# Nanobody substitutions against a PTS lactose/cellobiose transporter subunit IIA

The target was PTS lactose/cellobiose transporter subunit IIA from an unclassified Faecalibacterium.

Target sequence: MDEKLLVTIFQIIGAAGSAKSNYMEAMAAAREGNFDEIDRLLKEGDDFYKEAHDIHIDLLGMQDSEEGLPTSLILIHAEDQMMSAEQTRMMAEEFIYLYKDKYGVKD

Starting nanobody, numbered sequentially: QVQLQESGGGLVQAGGSLRLSCAASGSSIEGDIMGWYRQAPGKQRELLASIYTEDEIAYADSVKDRFTISRDNAKNTVYLQINSLKPEDTAVYYCNSNPVSYDDGFGAYWGQGTQVTVSS

All structures and outcomes reported here came from computation rather than measurement.

## Round 1: A58->L

The first substitution replaced A58 in the binder's CDR2, which packed against target residues L6, V7 and F10. According to the prediction, the variant bound far worse than the parent sequence, meaning the best design so far. No reliable binding pose emerged, suggesting that leucine was too large for the space alanine had occupied.

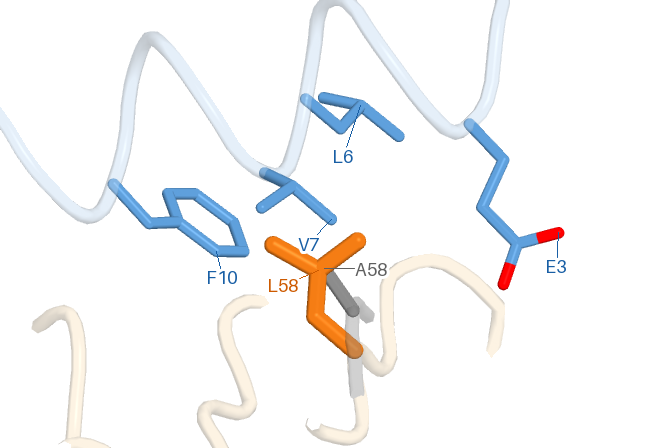
A58->L is shown with target residues E3, L6, V7 and F10, with the old side chain in gray, the new one in orange and the target's residues in blue. Each close-up shows one of several predicted models, with close polar atoms joined by dashes; the description keeps to bonds found in a majority of the models.

## Round 2: G107->Y

G107 in CDR3 only grazed the target's G17, K20 and S21. Introducing tyrosine gave essentially no shift in predicted binding, and the substitution was not kept. The ring lay against target K20 and M24, but this added packing apparently brought no net benefit.

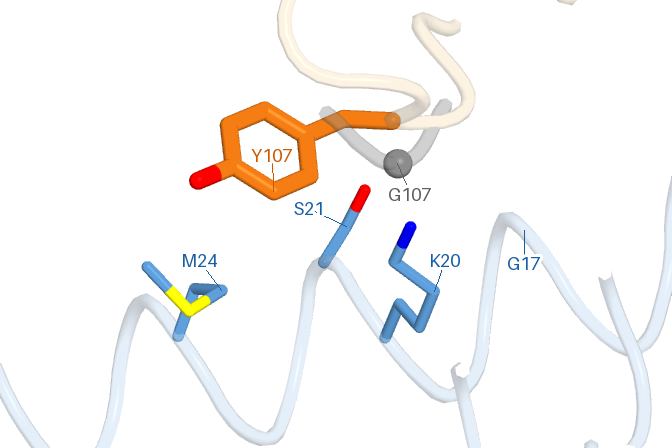
G107->Y is shown with target residues G17, K20, S21 and M24.

## Round 3: N98->K

N98 in CDR3 rested against the target's I13. Lysine here was a probable large impairment to binding. The variant could not be placed on the target with confidence, perhaps because a long, charged side chain was hard to accommodate beside a hydrophobic residue.

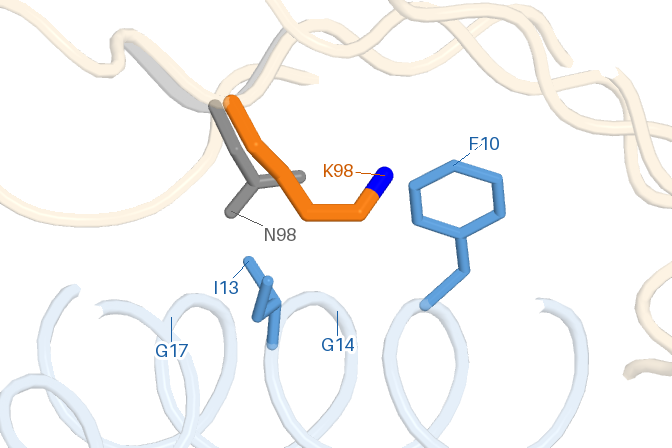
N98->K is shown with target residues F10, I13, G14 and G17.

## Round 4: Y102->E

Y102 in CDR3 made only marginal contact with target D80 and Q81. The glutamate variant was predicted to bind better than the parent sequence and replaced it. E102 had no consistent target contact, but binder F106 gained packing against target M24 and T88. The benefit may therefore have been indirect, with the loop settling differently once the tyrosine was gone.

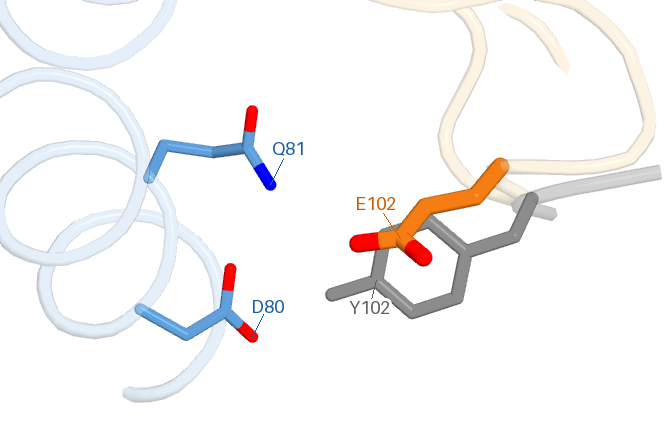
Y102->E is shown with target residues D80 and Q81.

## Round 5: I33->T

I33 in CDR1 contacted a hydrophobic patch formed by target F10, I13 and I74. Introducing threonine produced a decline in modelled binding. T33 still reached F10 and I13 but not I74, and binder W110 lost a hydrogen bond to target S18. The smaller, more polar side chain probably covered the patch less well.

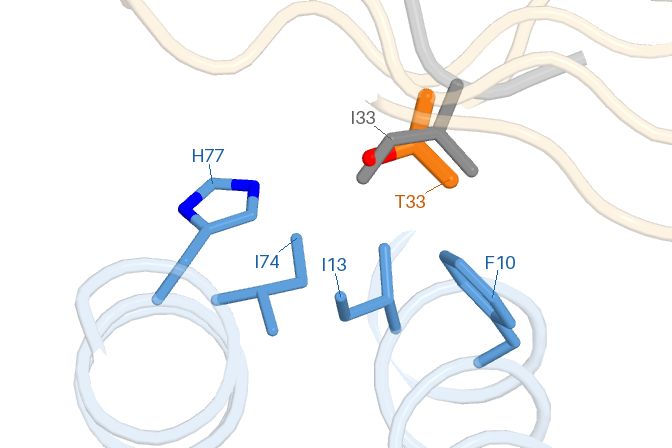
I33->T is shown with target residues F10, I13, I74 and H77.

## Round 6: I33->F

The same isoleucine, seated on target F10, I13 and I74, was next changed to phenylalanine. This was a probable impairment to binding. F33 kept those contacts and added target H77, while binder A108 gained packing on target S18. The contacts did not explain the decline, although both results at this position suggested that isoleucine's size and shape mattered.

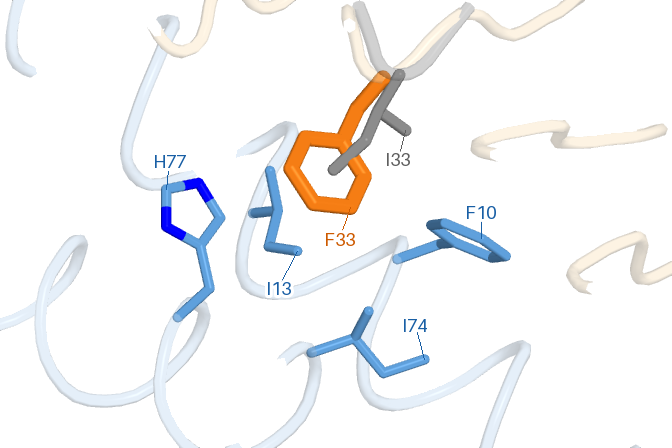
I33->F is shown with target residues F10, I13, I74 and H77.

## Round 7: F106->W

F106 in CDR3 lay against target K20, M24 and T88. According to the prediction, the tryptophan variant bound worse than the parent sequence. W106 gave up that packing and made only a backbone hydrogen bond to K20. The larger ring system probably fitted this surface less well.

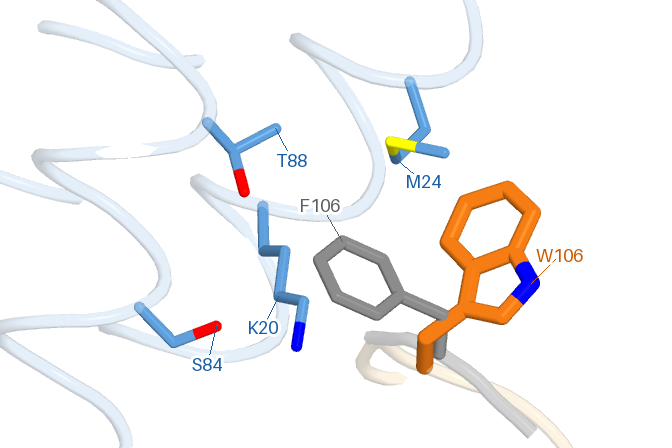
F106->W is shown with target residues K20, M24, S84 and T88.

## Round 8: P99->Y

P99 in CDR3 brushed the target's H77. Putting tyrosine in its place weakened predicted binding. Y99 formed a backbone hydrogen bond to H77, but binder F106 lost its packing on target K20 and T88. Proline restricts the backbone and may have helped hold the loop so that F106 could lie against the target.

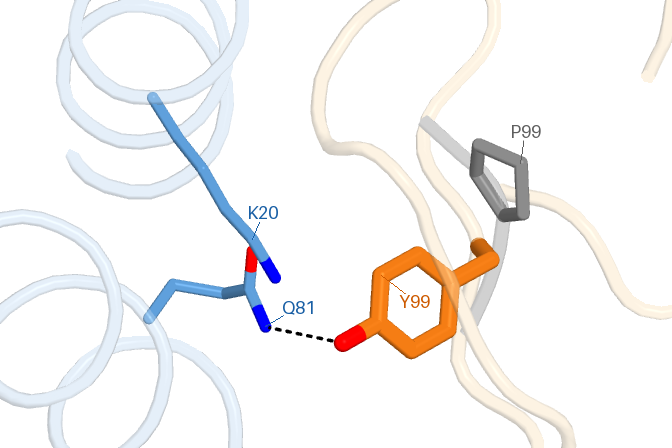
P99->Y is shown with target residues K20 and Q81.

## Round 9: Y52->R

Y52 in CDR2 packed against target F10 and I74. Arginine was a probable setback for binding. R52 made only slight contact with either residue, and binder L47 and F106 lost their packing on target F10 and T88, respectively. A flexible, charged side chain was likely a poor replacement for a broad ring on this hydrophobic surface.

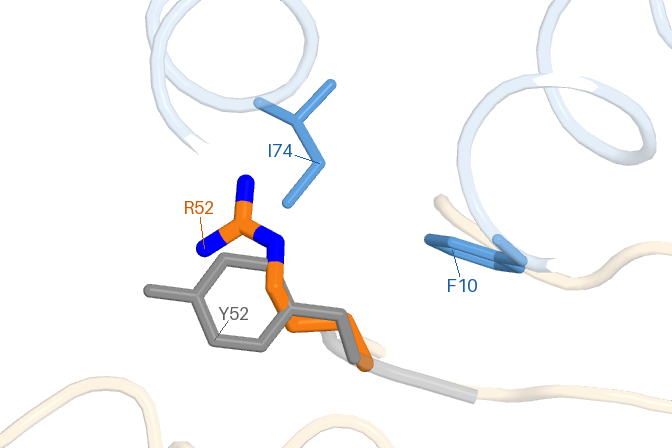
Y52->R is shown with target residues F10 and I74.

## Round 10: N98->H

Binder N98, the neighbor of target I13, was changed to histidine. The variant was computed to bind worse than the parent sequence. H98 retained I13, packed against target Q81 and hydrogen-bonded to target H77. These gains left the outcome unexplained, although histidine, like lysine, may have been too bulky for the site.

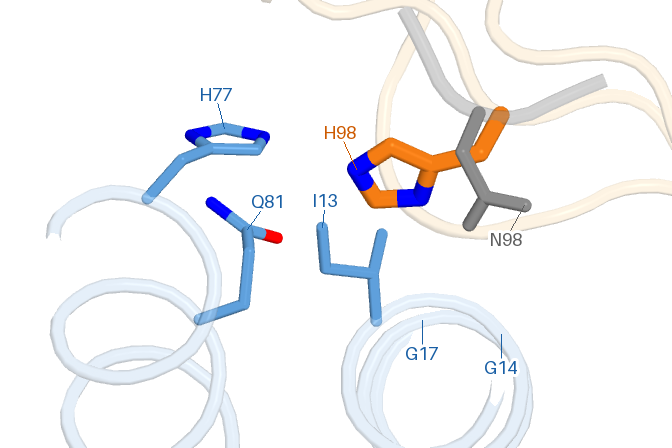
N98->H is shown with target residues I13, G14, G17, H77 and Q81.

## Round 11: A58->I

This round returned to binder A58 and its contacts with target L6, V7 and F10. Introducing isoleucine brought a steep decline in predicted binding. As with leucine, no dependable pose was found. Both side chains suit hydrophobic surroundings chemically, so lack of room was the likeliest cause.

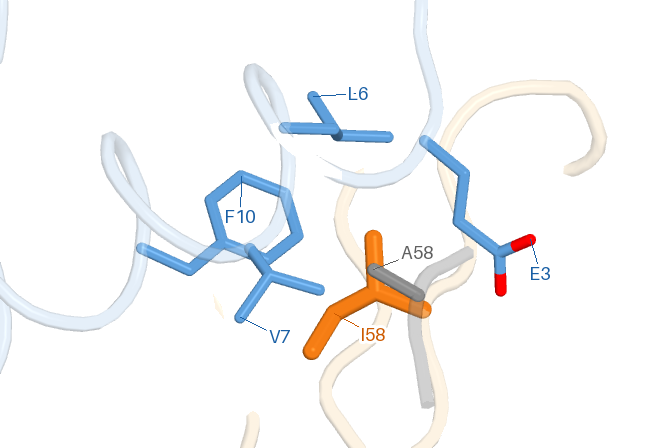
A58->I is shown with target residues E3, L6, V7 and F10.

## Round 12: Y59->H

Y59 in CDR2 made a backbone hydrogen bond to the target's E3. Histidine was a probable improvement to binding, and the variant became the parent sequence, carrying Y102->E with it. H59 made the same hydrogen bond, so its contacts did not account for the gain.

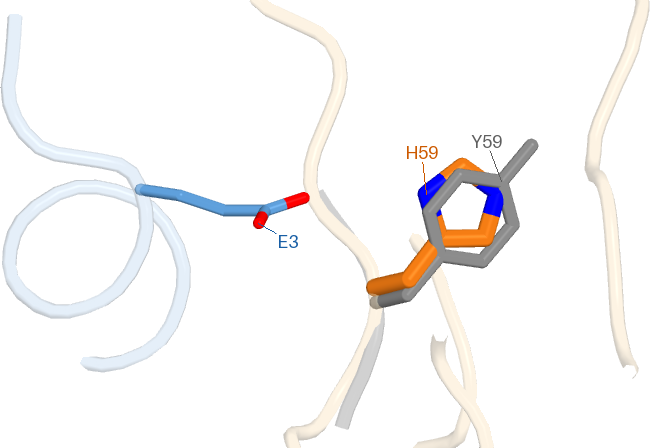
Y59->H is shown with target residue E3.

## Round 13: F106->W

Tryptophan was tried again at binder position 106, now in the parent sequence containing H59, where F106 still contacted target K20, M24 and T88. The prediction had the variant binding worse than that parent. This time W106 packed on K20 and M24, but it again missed T88. Losing T88 was common to both rounds, suggesting that phenylalanine spanned this patch better.

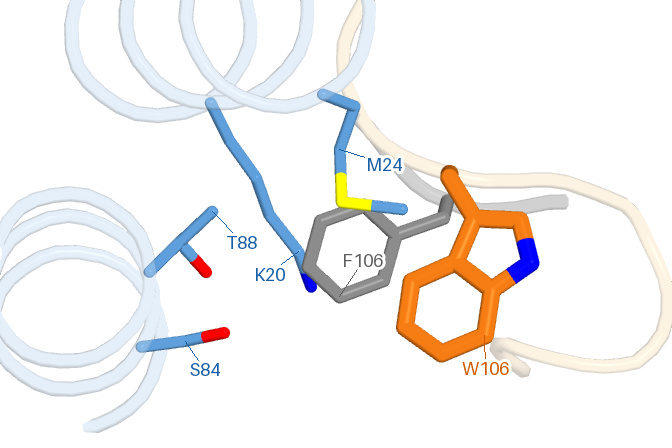
F106->W is shown in the H59 background with target residues K20, M24, S84 and T88.

## Round 14: Y52->V

Binder Y52, which covered target F10 and I74, was shortened to valine. The result was a large drop in modelled binding. V52 reached only F10, and binder F106 lost target M24 and T88. A salt bridge between binder E102 and target K20, present in the parent sequence by this stage, also disappeared. Together with the arginine result, this suggested that the ring helped seat the whole nanobody and that hydrophobicity alone was insufficient.

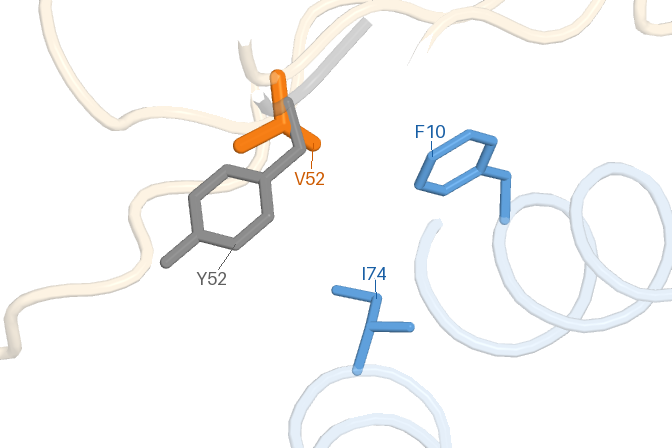
Y52->V is shown with target residues F10 and I74.

## Round 15: I57->V

I57 in CDR2 had only glancing contact with target E3 and L6. Valine was a probable wash for binding and was not carried forward. V57 touched the same residues just as lightly, so the lost methylene group had likely contributed little.

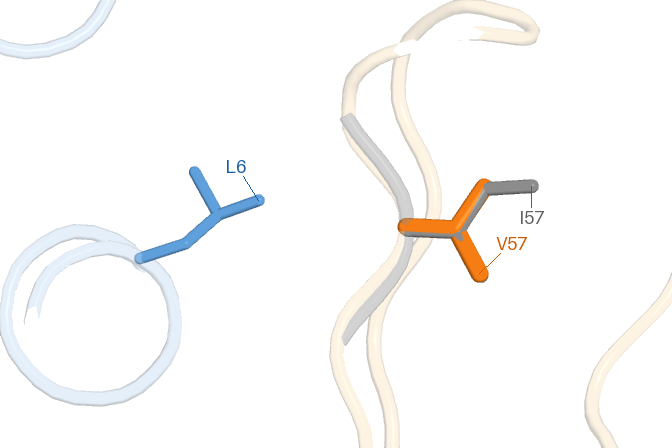
I57->V is shown with target residue L6.

## Round 16: N98->G

This substitution removed the side chain of binder N98, which packed on target I13. According to the prediction, the variant bound far worse than the parent sequence. G98 made no lasting target contact, the salt bridge from binder E102 to target K20 broke, and binder F106 left target T88. Meanwhile, binder R45 paired with target E51, and binder P99 packed on target G17 and Q81. Glycine probably left a gap and loosened CDR3, allowing a less favorable arrangement.

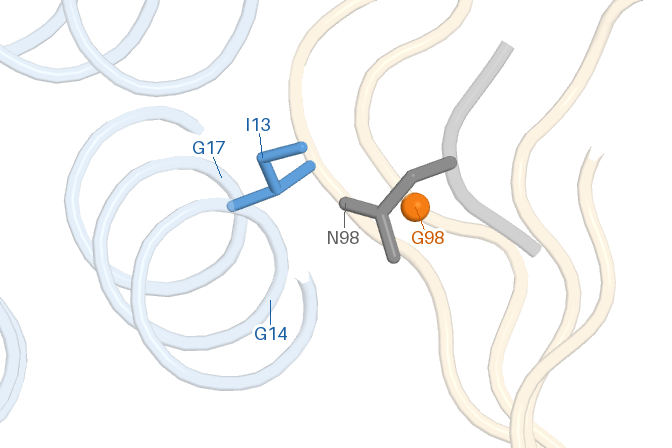
N98->G is shown with target residues I13, G14 and G17.

## Final design

The best design carried Y102->E and Y59->H. It was predicted to bind far better than the starting nanobody, and its modelled interface was moderately confident.

Final sequence: QVQLQESGGGLVQAGGSLRLSCAASGSSIEGDIMGWYRQAPGKQRELLASIYTEDEIAHADSVKDRFTISRDNAKNTVYLQINSLKPEDTAVYYCNSNPVSEDDGFGAYWGQGTQVTVSS

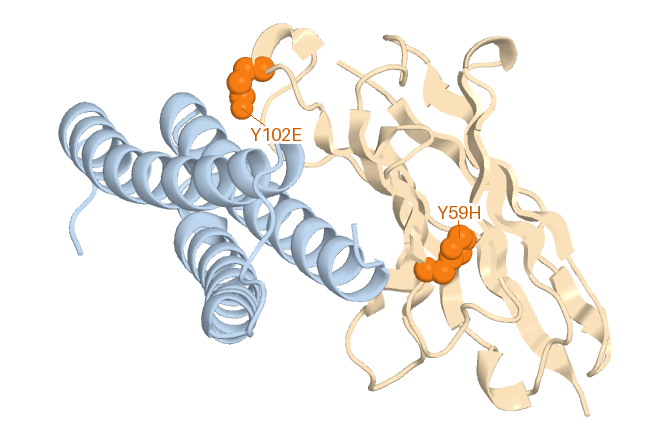
The final complex is shown with the target in pale blue, the binder in pale orange and the side chains changed by Y102->E and Y59->H as orange spheres.

## What the predictions favored on this target

The predictions favored a close fit to the helical, hydrophobic surface around target F10, which binder I33, L47, S50, Y52 and A58 all contacted. Position 33 did best with a medium-sized aliphatic side chain, 52 with an aromatic ring and 58 with the small methyl group of alanine. Beside target I13, the compact, neutral asparagine at binder position 98 outperformed both larger residues and glycine.

A second patch, target K20, M24 and T88, favored phenylalanine over tryptophan at binder position 106, probably supported by P99. Glutamate was preferred to tyrosine at 102, where it paired with target K20 in the final model, and histidine to tyrosine at 59. Binder A108 hydrogen-bonded through its backbone to target G17 and S21, and binder W110 to target S18, but neither position was varied.

The predictions argued most strongly against bulk at binder position 58, lysine or glycine at 98, and a small side chain at 52. Extra contacts alone were a poor guide, since F33, H98 and Y107 each added some without improving predicted binding.